# Minibinder mutations against a GSKIP domain-containing protein

The target was a GSKIP domain-containing protein from Desulfosporosinus.

Target sequence: MNLDILKDLPMFTNPQLEWIEQNLASEFCKKIYDQIVEFDSKLDNDKQVAVRLVNFGQSVTFVVNGLGYSNPSLIRFSGTMPNGSPVELIQHVSQISFLLTSSLRDNPTEPKQEIGFKTE

Starting binder sequence: SDEEQLRRRVEMYFEEYKREGGSLASLVFILIFALSRGFEDVAKEVIRYMLENYPEAFSQLIRIARRFLLEEENRRMLDRLAEEVEIEAQ

A model of the two together, with the target as the first chain:
């Protein structure tokens, strides 16, 4: 349901707020996706965007090739570890802590792979 | 440091929201992010913004954010900050 027409009013209905509760992950995932694509577009051609997820005591860095979500609260990062292994990381919206960085591409003469966005 | 970069990221999300507007879901997320990383000052500014700009939805926005905080400590921080903001607004 599209409630954009209602957001300029100071009074809100339960359906609008209920929609927020059910769709938090998808709304945030769209923001993350846009930021990752923009960051990647500014990199030199021999580089590709990577995500560094920060948890105290450990951090994980991988080349990101996809984003997804499971509403209301789960976000999925898909990518490739430095050793070439595939990775899929699922995080709750309250546990997300990521930084964008870059990694050298193995095959910079080939077209850069696009970052996928998987909707539910 | 990583914490400083994370703080700047959540501050950027909030500044962009204040400048350009957006969905209330985005505002709830910014609050959750700030609370989950312990950026109490940023969280309080977001809560103040919610009360000033969406007074009729304020209690519901706080309740929604609270539901998505996994740690009790963060829920207690939210409750304390929301009370502080309401008192300051009287």
């Amino acid at each position: 349901m599209n409630l954009d027409i209602l957001k300029d009013l100071p009074m809100f209905t339960n359906p609008q707020l209920e929609w927020i509760e059910q769709n938090l992950a998808s709304e945030f995932c769209k923001k993350i996706y846009d930021q990752i694509v923009e960051f990647d577009s500014k990199l030199d051609n021999d580089k590709q965007v990577a995500v560094r997820l920060v948890n105290f005591g450990q951090s994980v860095t991988f080349v990101v090739n996809g984003l997804g979500y499971s509403n209301p609260s789960l976000i999925r990062f898909s990518g490739t570890m430095p050793n070439g292994s595939p990775v899929e990381l699922i995080q709750h919206v309250s546990q997300i802590s990521f930084l964008l960085t870059s990694s050298l591409r193995d095959n910079p003469t080939e077209p850069k792979q696009e970052i996928g966005f998987k909707t539910e | 440091s990583d914490e400083e970069q994370l703080r700047r990221r959540v501050e950027m999300y909030f500044e962009e929201y204040k400048r350009e507007g957006g969905s209330l879901a985005s505002l709830v997320f910014i609050l959750i992010f700030a609370l989950s990383r312990g950026f109490e000052d940023v969280a309080k500014e977001v809560i103040r913004y919610m009360l000033e700009n969406y007074p009729e939805a304020f209690s519901q926005l706080i309740r929604i954010a609270r539901r998505f905080l996994l740690e009790e400590e963060n829920r207690r921080m939210l409750d304390r900050l929301a009370e502080e903001v309401e008192i300051e607004a009287q």

All structures and effects on binding described here were predicted by computer, not measured in a laboratory.

## The target's strands and the Phe28 surface

Round 1 combined Q5E in binder helix 1 with R37N in helix 2, and predicted binding was essentially unchanged. Glu5 still lay against target Leu99 and added a salt bridge to Arg52, while Asn37 formed a hydrogen bond with target Ser97, where arginine had only packed. These polar contacts may have merely repaid the cost of shedding water. The starting sequence remained the working design.

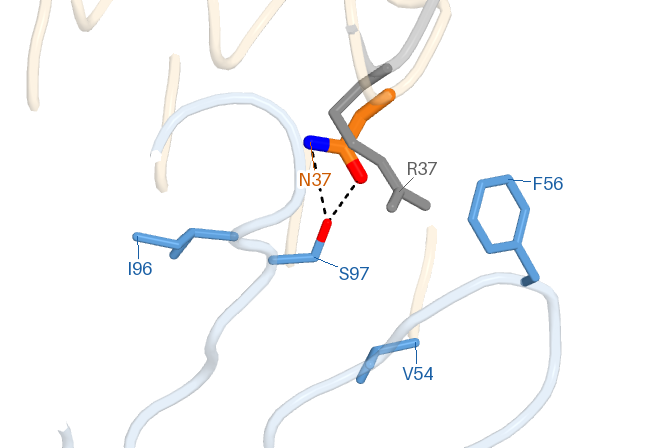
R37N near target Val54, Phe56, Ile96 and Ser97, with the old side chain in gray, the new one in orange and target residues in blue. Dashes in these pictures mark polar contacts in a single prediction; some don't hold up in repeat predictions, and the text doesn't count them.

Round 2 paired R9N in helix 1 with F33Q in helix 2, and the variant outperformed the working design in silico. Asn9 preserved arginine's hydrogen bond to target Gln35 and added one to the Phe98 backbone. Phe33 had only grazed target Ile96, whereas Gln33 rested on Phe28 and hydrogen-bonded to the backbone of Val93 and Ile96. Amides can both donate and accept hydrogen bonds, which probably suited this exposed main chain. Both mutations were kept.

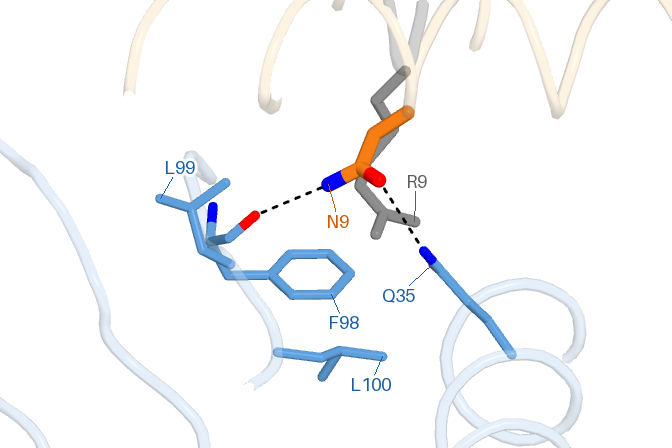
R9N beside target Gln35, Phe98, Leu99 and Leu100.

In round 3, I32W in helix 2 reduced predicted binding. Isoleucine had touched target Ser94, and tryptophan also reached Leu24, Phe28 and Val93. However, binder Asn9 lost its bond to the target's Phe98 backbone, and binder Tyr13 and Val28 came away from target Phe28 and Leu24, respectively. The large ring seemed to gain its contacts by displacing other binder residues, and Ile32 stayed.

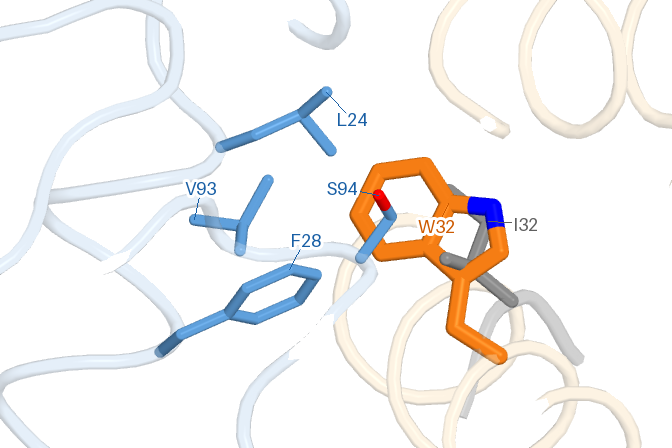
I32W with target Leu24, Phe28, Val93 and Ser94.

## Along the target's helical face

Round 4 introduced A25L and F29E, both in helix 2, and predicted binding was greatly reduced. Binder Ala25 had sat against target Ile20 and Glu27, and Phe29 against target Leu24, Glu27, Phe28 and Lys31. The variant could not be placed reliably, so its contacts were unknown. Crowding at position 25 was a plausible cause, as was a negative charge beside target Glu27 and its hydrophobic neighbors. Neither mutation was retained.

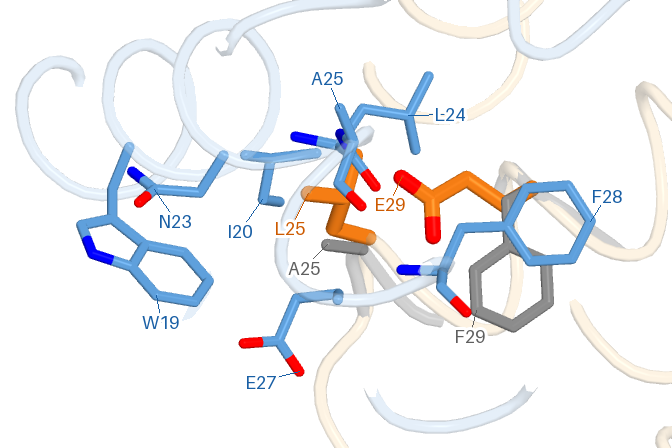
F29E and A25L superimposed on the earlier design's pose, near target Ile20, Leu24, Glu27 and Phe28.

Round 5 brought Y13W to helix 1 and S26I to helix 2, which together improved predicted binding. Like tyrosine, Trp13 touched target Phe28 and hydrogen-bonded to Gln35, but its broader ring also covered Lys31 and Phe98. Ile26 lay against target Glu27 and Lys31, which serine had scarcely reached; the carbon stems of such charged residues offer nonpolar surface. Binder Glu16 gained a salt bridge to target Lys31, although some contacts went, including binder Ser23's hydrogen bond to Glu27. Fuller coverage around Lys31 may have explained the joint gain, and both mutations entered the working design.

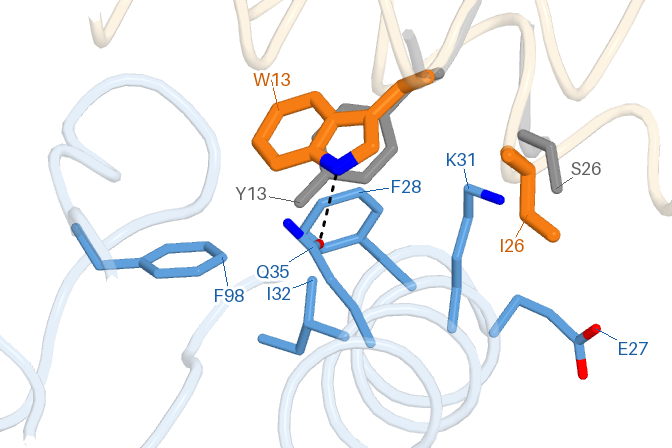
Y13W and S26I with target Glu27, Phe28, Lys31, Gln35 and Phe98.

R67K, made in helix 4 in round 6, left predicted binding about level. Lysine reproduced arginine's packing and salt bridge with target Glu21, and binder Arg63 also paired with that glutamate. Either positive side chain apparently served, so Arg67 remained.

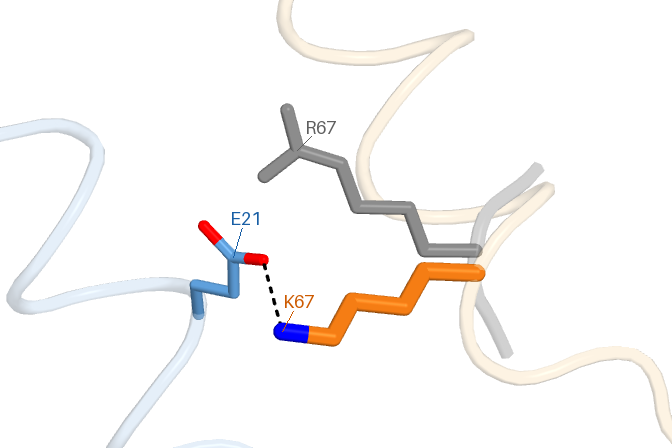
R67K next to target Glu21.

Round 7 tested A25V in helix 2, and it underperformed in silico. Valine kept alanine's contacts with target Ile20, Leu24 and Glu27 and added Trp19. Binder Ile26 gained target Phe28, but binder Met12, Ser23 and Gln33 lost their packing against target Gln35, Glu27 and Ile96, respectively. A branched side chain may have wedged the closely spaced helices apart, and valine is also less suited to a helix than alanine. The mutation was dropped.

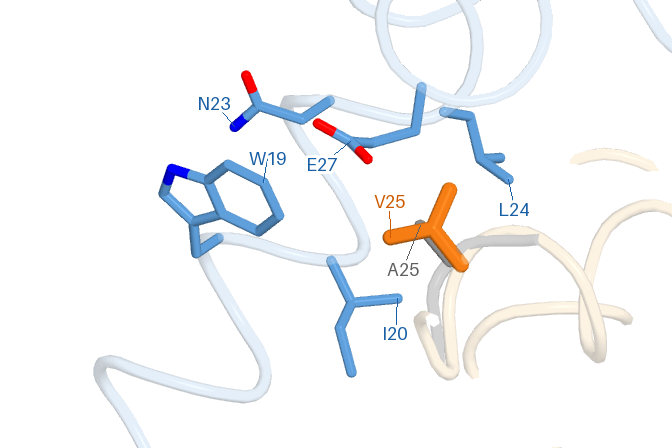
A25V among target Trp19, Ile20, Asn23, Leu24 and Glu27.

## The target's loops around Ile96 and Phe12

With R37K in helix 2, round 8 improved predicted binding. Arginine by then made only glancing contact with target Ser97, while lysine settled against it and donated a hydrogen bond to the Ile96 backbone. That bond possibly outweighed the packing lost between binder Gln33 and target Ile96, and between binder Leu24 and Ala57 and target Phe12. The shorter asparagine of round 1 had bonded to Ser97 instead. Lys37 was carried forward.

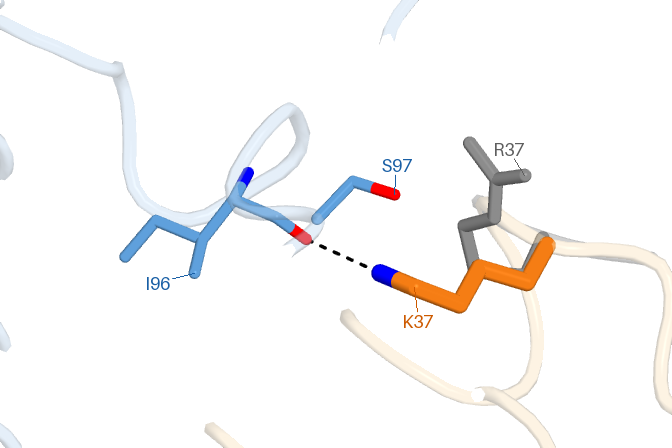
R37K beside target Ile96 and Ser97.

Round 9 placed A57I in helix 4, with no appreciable effect on predicted binding. Alanine had no stable target contact at this stage, and isoleucine reached target Leu17. Extra hydrophobic contact here seemed to be worth little, and the working design kept Ala57.

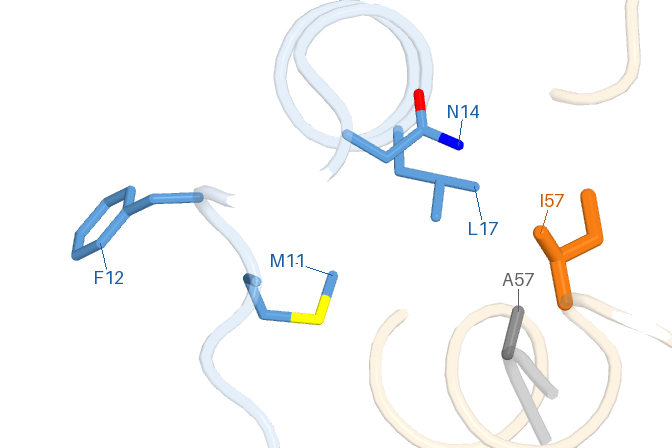
A57I near target Met11, Phe12, Asn14 and Leu17.

In round 10, the helix 2 mutation Q33M reduced predicted binding. Methionine leaned on target Phe28 but could not replace glutamine's hydrogen bonds to the Val93 and Ile96 backbone. Because the side chains are similar in length, the result pointed to the amide as the useful feature. Gln33 was retained.

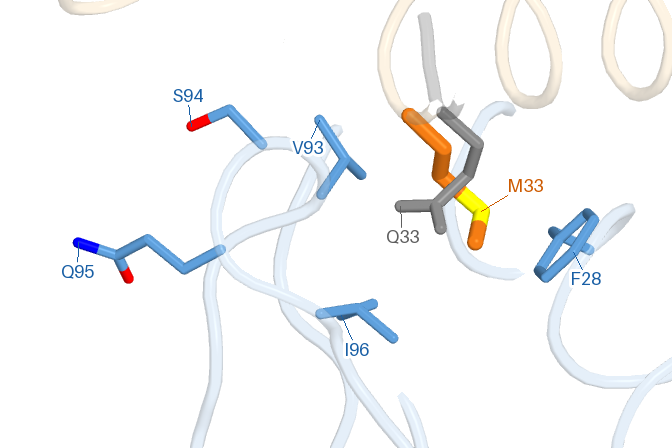
Q33M with target Phe28 and the loop from Val93 to Ile96.

Round 11 tried E56S in helix 4, and predicted binding was much the same. Glutamate had no persistent partner on the target, and serine only brushed target Leu6 and Leu9. The position appeared too peripheral to matter, and the mutation was not adopted.

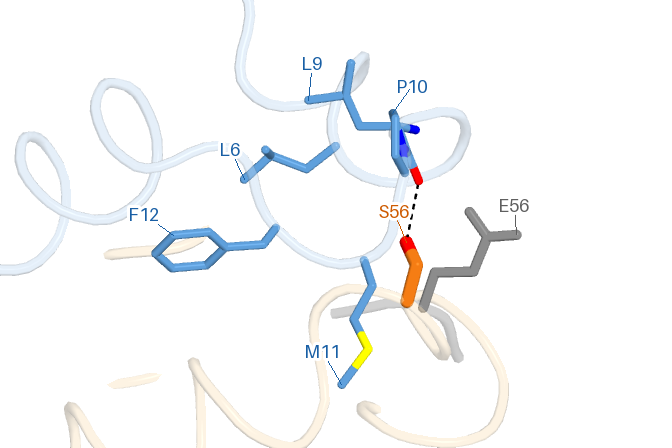
E56S near target Leu6, Leu9, Pro10, Met11 and Phe12.

## Where binder helices 1 and 2 met the target

Round 12 made N9L in helix 1 and left predicted binding effectively unchanged. Leucine gave up asparagine's hydrogen bonds to target Gln35 and the Phe98 backbone and packed against Phe98 instead, while binder Trp13 picked up contact with target Lys31. Nonpolar contact may have compensated for the lost bonds. Asn9 stayed in the working design.

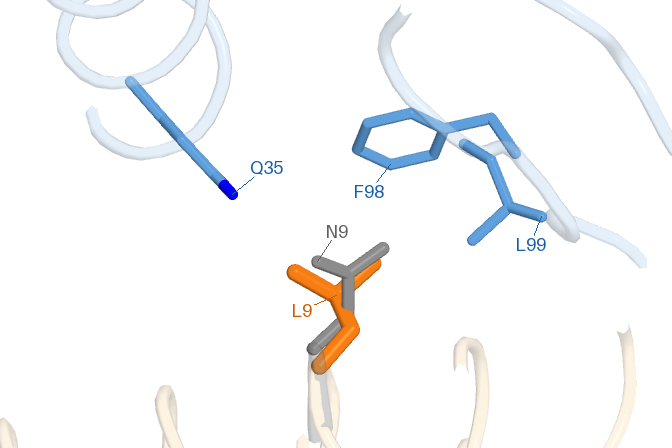
N9L beside target Gln35, Phe98 and Leu99.

Round 13 combined D2Q in helix 1 with A25V in helix 2, and the pair underperformed in silico by a wide margin. Asp2 had formed a salt bridge with target Arg52 and touched Leu99, whereas neutral Gln2 only met Val54. Val25 again added target Trp19, and binder Ser23 again lost target Glu27. Valine alone had already been unfavorable, and losing the charge pair probably added to the cost, though D2Q was never tested separately. Both were discarded.

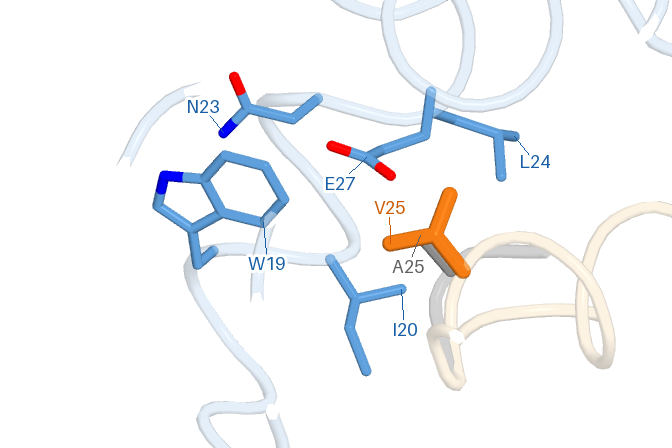
A25V facing target Trp19, Ile20, Asn23, Leu24 and Glu27.

L6M and W13F, both in helix 1, sharply reduced predicted binding in round 14. Met6 touched target Ser97 and Leu99 just as leucine had. Phe13 lay against target Phe28 and Lys31, but lacked tryptophan's contact with Phe98 and had no ring NH to bond with Gln35. The contacts made position 13 the likelier cause, without excluding a cost from the more flexible methionine. The binder kept Leu6 and Trp13.

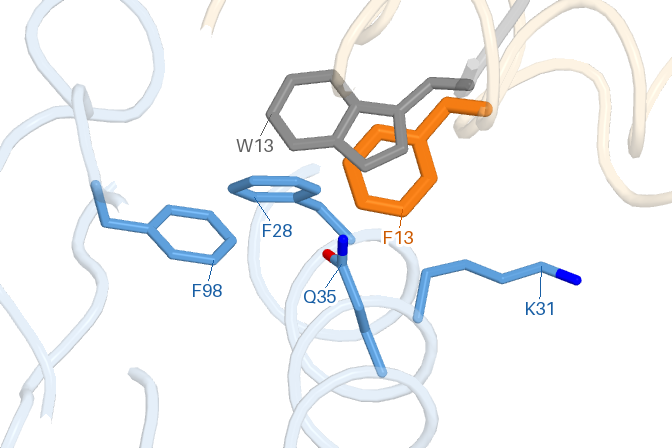
W13F with target Phe28, Lys31, Gln35 and Phe98.

Round 15 introduced F29I in helix 2, which outperformed the working design in silico. Phenylalanine had contacted target Phe28, Val93 and Ile96; isoleucine held on to Phe28 and Val93 and exchanged Ile96 for target Leu24. Binder Ala25 lost its contact with that leucine, but binder Leu6, Trp13 and Gln33 gained packing against target Phe98, Lys31 and Phe28, respectively. A smaller, still hydrophobic side chain perhaps let both helices seat more closely. Ile29 was adopted.

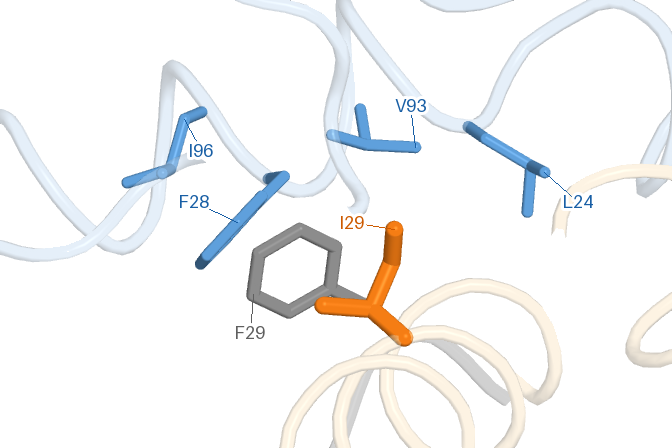
F29I among target Leu24, Phe28, Val93 and Ile96.

In round 16, N9K in helix 1 and L24N in helix 2 made no clear difference to predicted binding. Lys9 kept the bond to the target's Phe98 backbone and packed against that residue, but lost the bond to Gln35. Binder Asn24 retained leucine's contact with target Ile20 but not Phe12. Binder Tyr54 and Ala57 also left Phe12, while Ala57 and Leu61 found target Leu17, suggesting a roughly even trade. Neither mutation was carried forward.

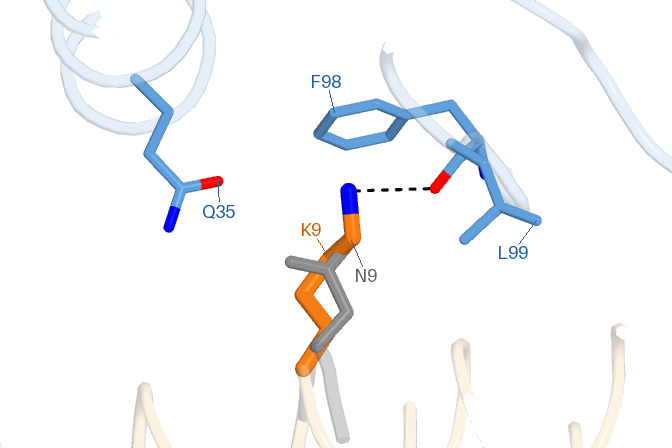
N9K near target Gln35, Phe98 and Leu99.

Round 17 restored the starting residue in helix 2 with Q33F, and predicted binding was strongly reduced. The ring rested on target Ile96 and Ser97, giving up glutamine's contact with Phe28 and its bonds to the Val93 and Ile96 backbone. Binder Asn9 also lost its bond to target Gln35, although Lys37 gained one to Ser97. As with methionine, hydrophobic contact seemed a poor substitute for pairing with this loop's backbone. Gln33 remained.

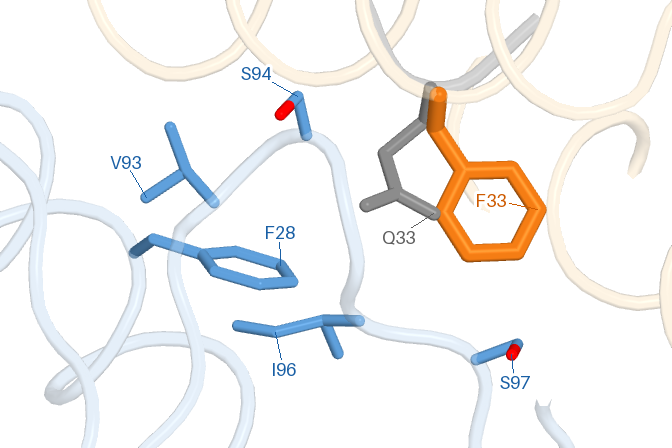
Q33F with target Phe28, Val93, Ser94, Ile96 and Ser97.

Round 18 joined W13I in helix 1 to S36L in helix 2, and the variant underperformed in silico. Ile13 merely touched target Gln35, without tryptophan's hydrogen bond or its coverage of Phe28, Lys31 and Phe98. Leu36 extended serine's contact with target Ser94 to Gln95, while binder Asn9 and Lys37 lost their bonds to target Gln35 and the Ile96 backbone, respectively. The missing ring, the added bulk beside the loop, or both could have been responsible. The pair was set aside.

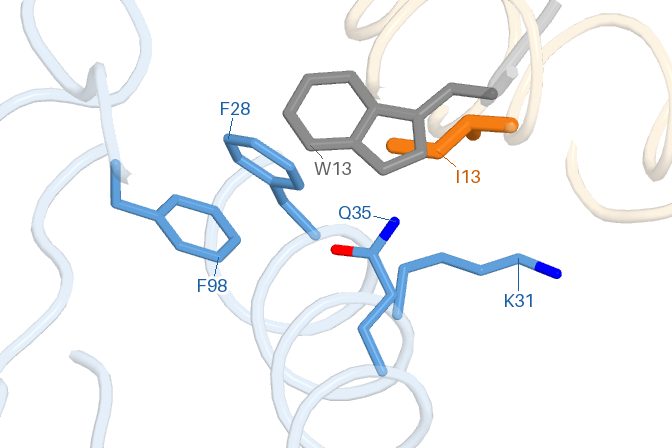
W13I beside target Phe28, Lys31, Gln35 and Phe98.

## The interface as a whole

The best design overall was the working design from round 15, carrying R9N, Y13W, S26I, F29I, F33Q and R37K. Its predicted binding was greatly improved over the start, and its interface was modelled with confidence.

Final binder sequence: SDEEQLRRNVEMWFEEYKREGGSLAILVIILIQALSKGFEDVAKEVIRYMLENYPEAFSQLIRIARRFLLEEENRRMLDRLAEEVEIEAQ

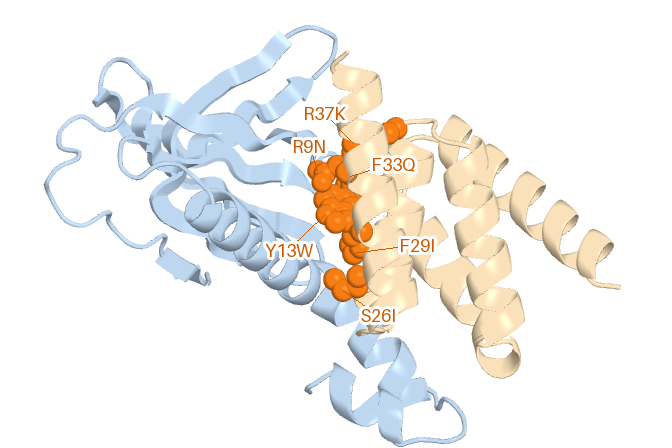
The whole final complex, with the target in pale blue, the binder in pale orange and side chains that differ from the start as orange spheres.

The predictions favored a binder that combined hydrophobic packing around target Phe28 with hydrogen bonds to the backbone of the target loop from Val93 to Ile96. Single mutations gave the clearest support to glutamine at binder position 33 and lysine at 37 for those bonds, and to a compact hydrophobic isoleucine at 29. Tryptophan at 13, spanning target Phe28, Lys31, Gln35 and Phe98, was supported only by paired mutations. The same caution applied to isoleucine at 26 and to an acidic residue at 2, opposite target Arg52.

Binder positions 9, 56, 57 and 67 tolerated the alternatives tried singly, with no predicted gain. The models favored keeping alanine at 25 and avoiding tryptophan at 32 or a nonpolar residue at 33; less directly, they argued against a negative charge at 29 and a smaller side chain at 13. At 25 and 32, larger residues touched more of the target yet reduced predicted binding, so the predictions favored side chains sized to leave their neighbors' contacts in place.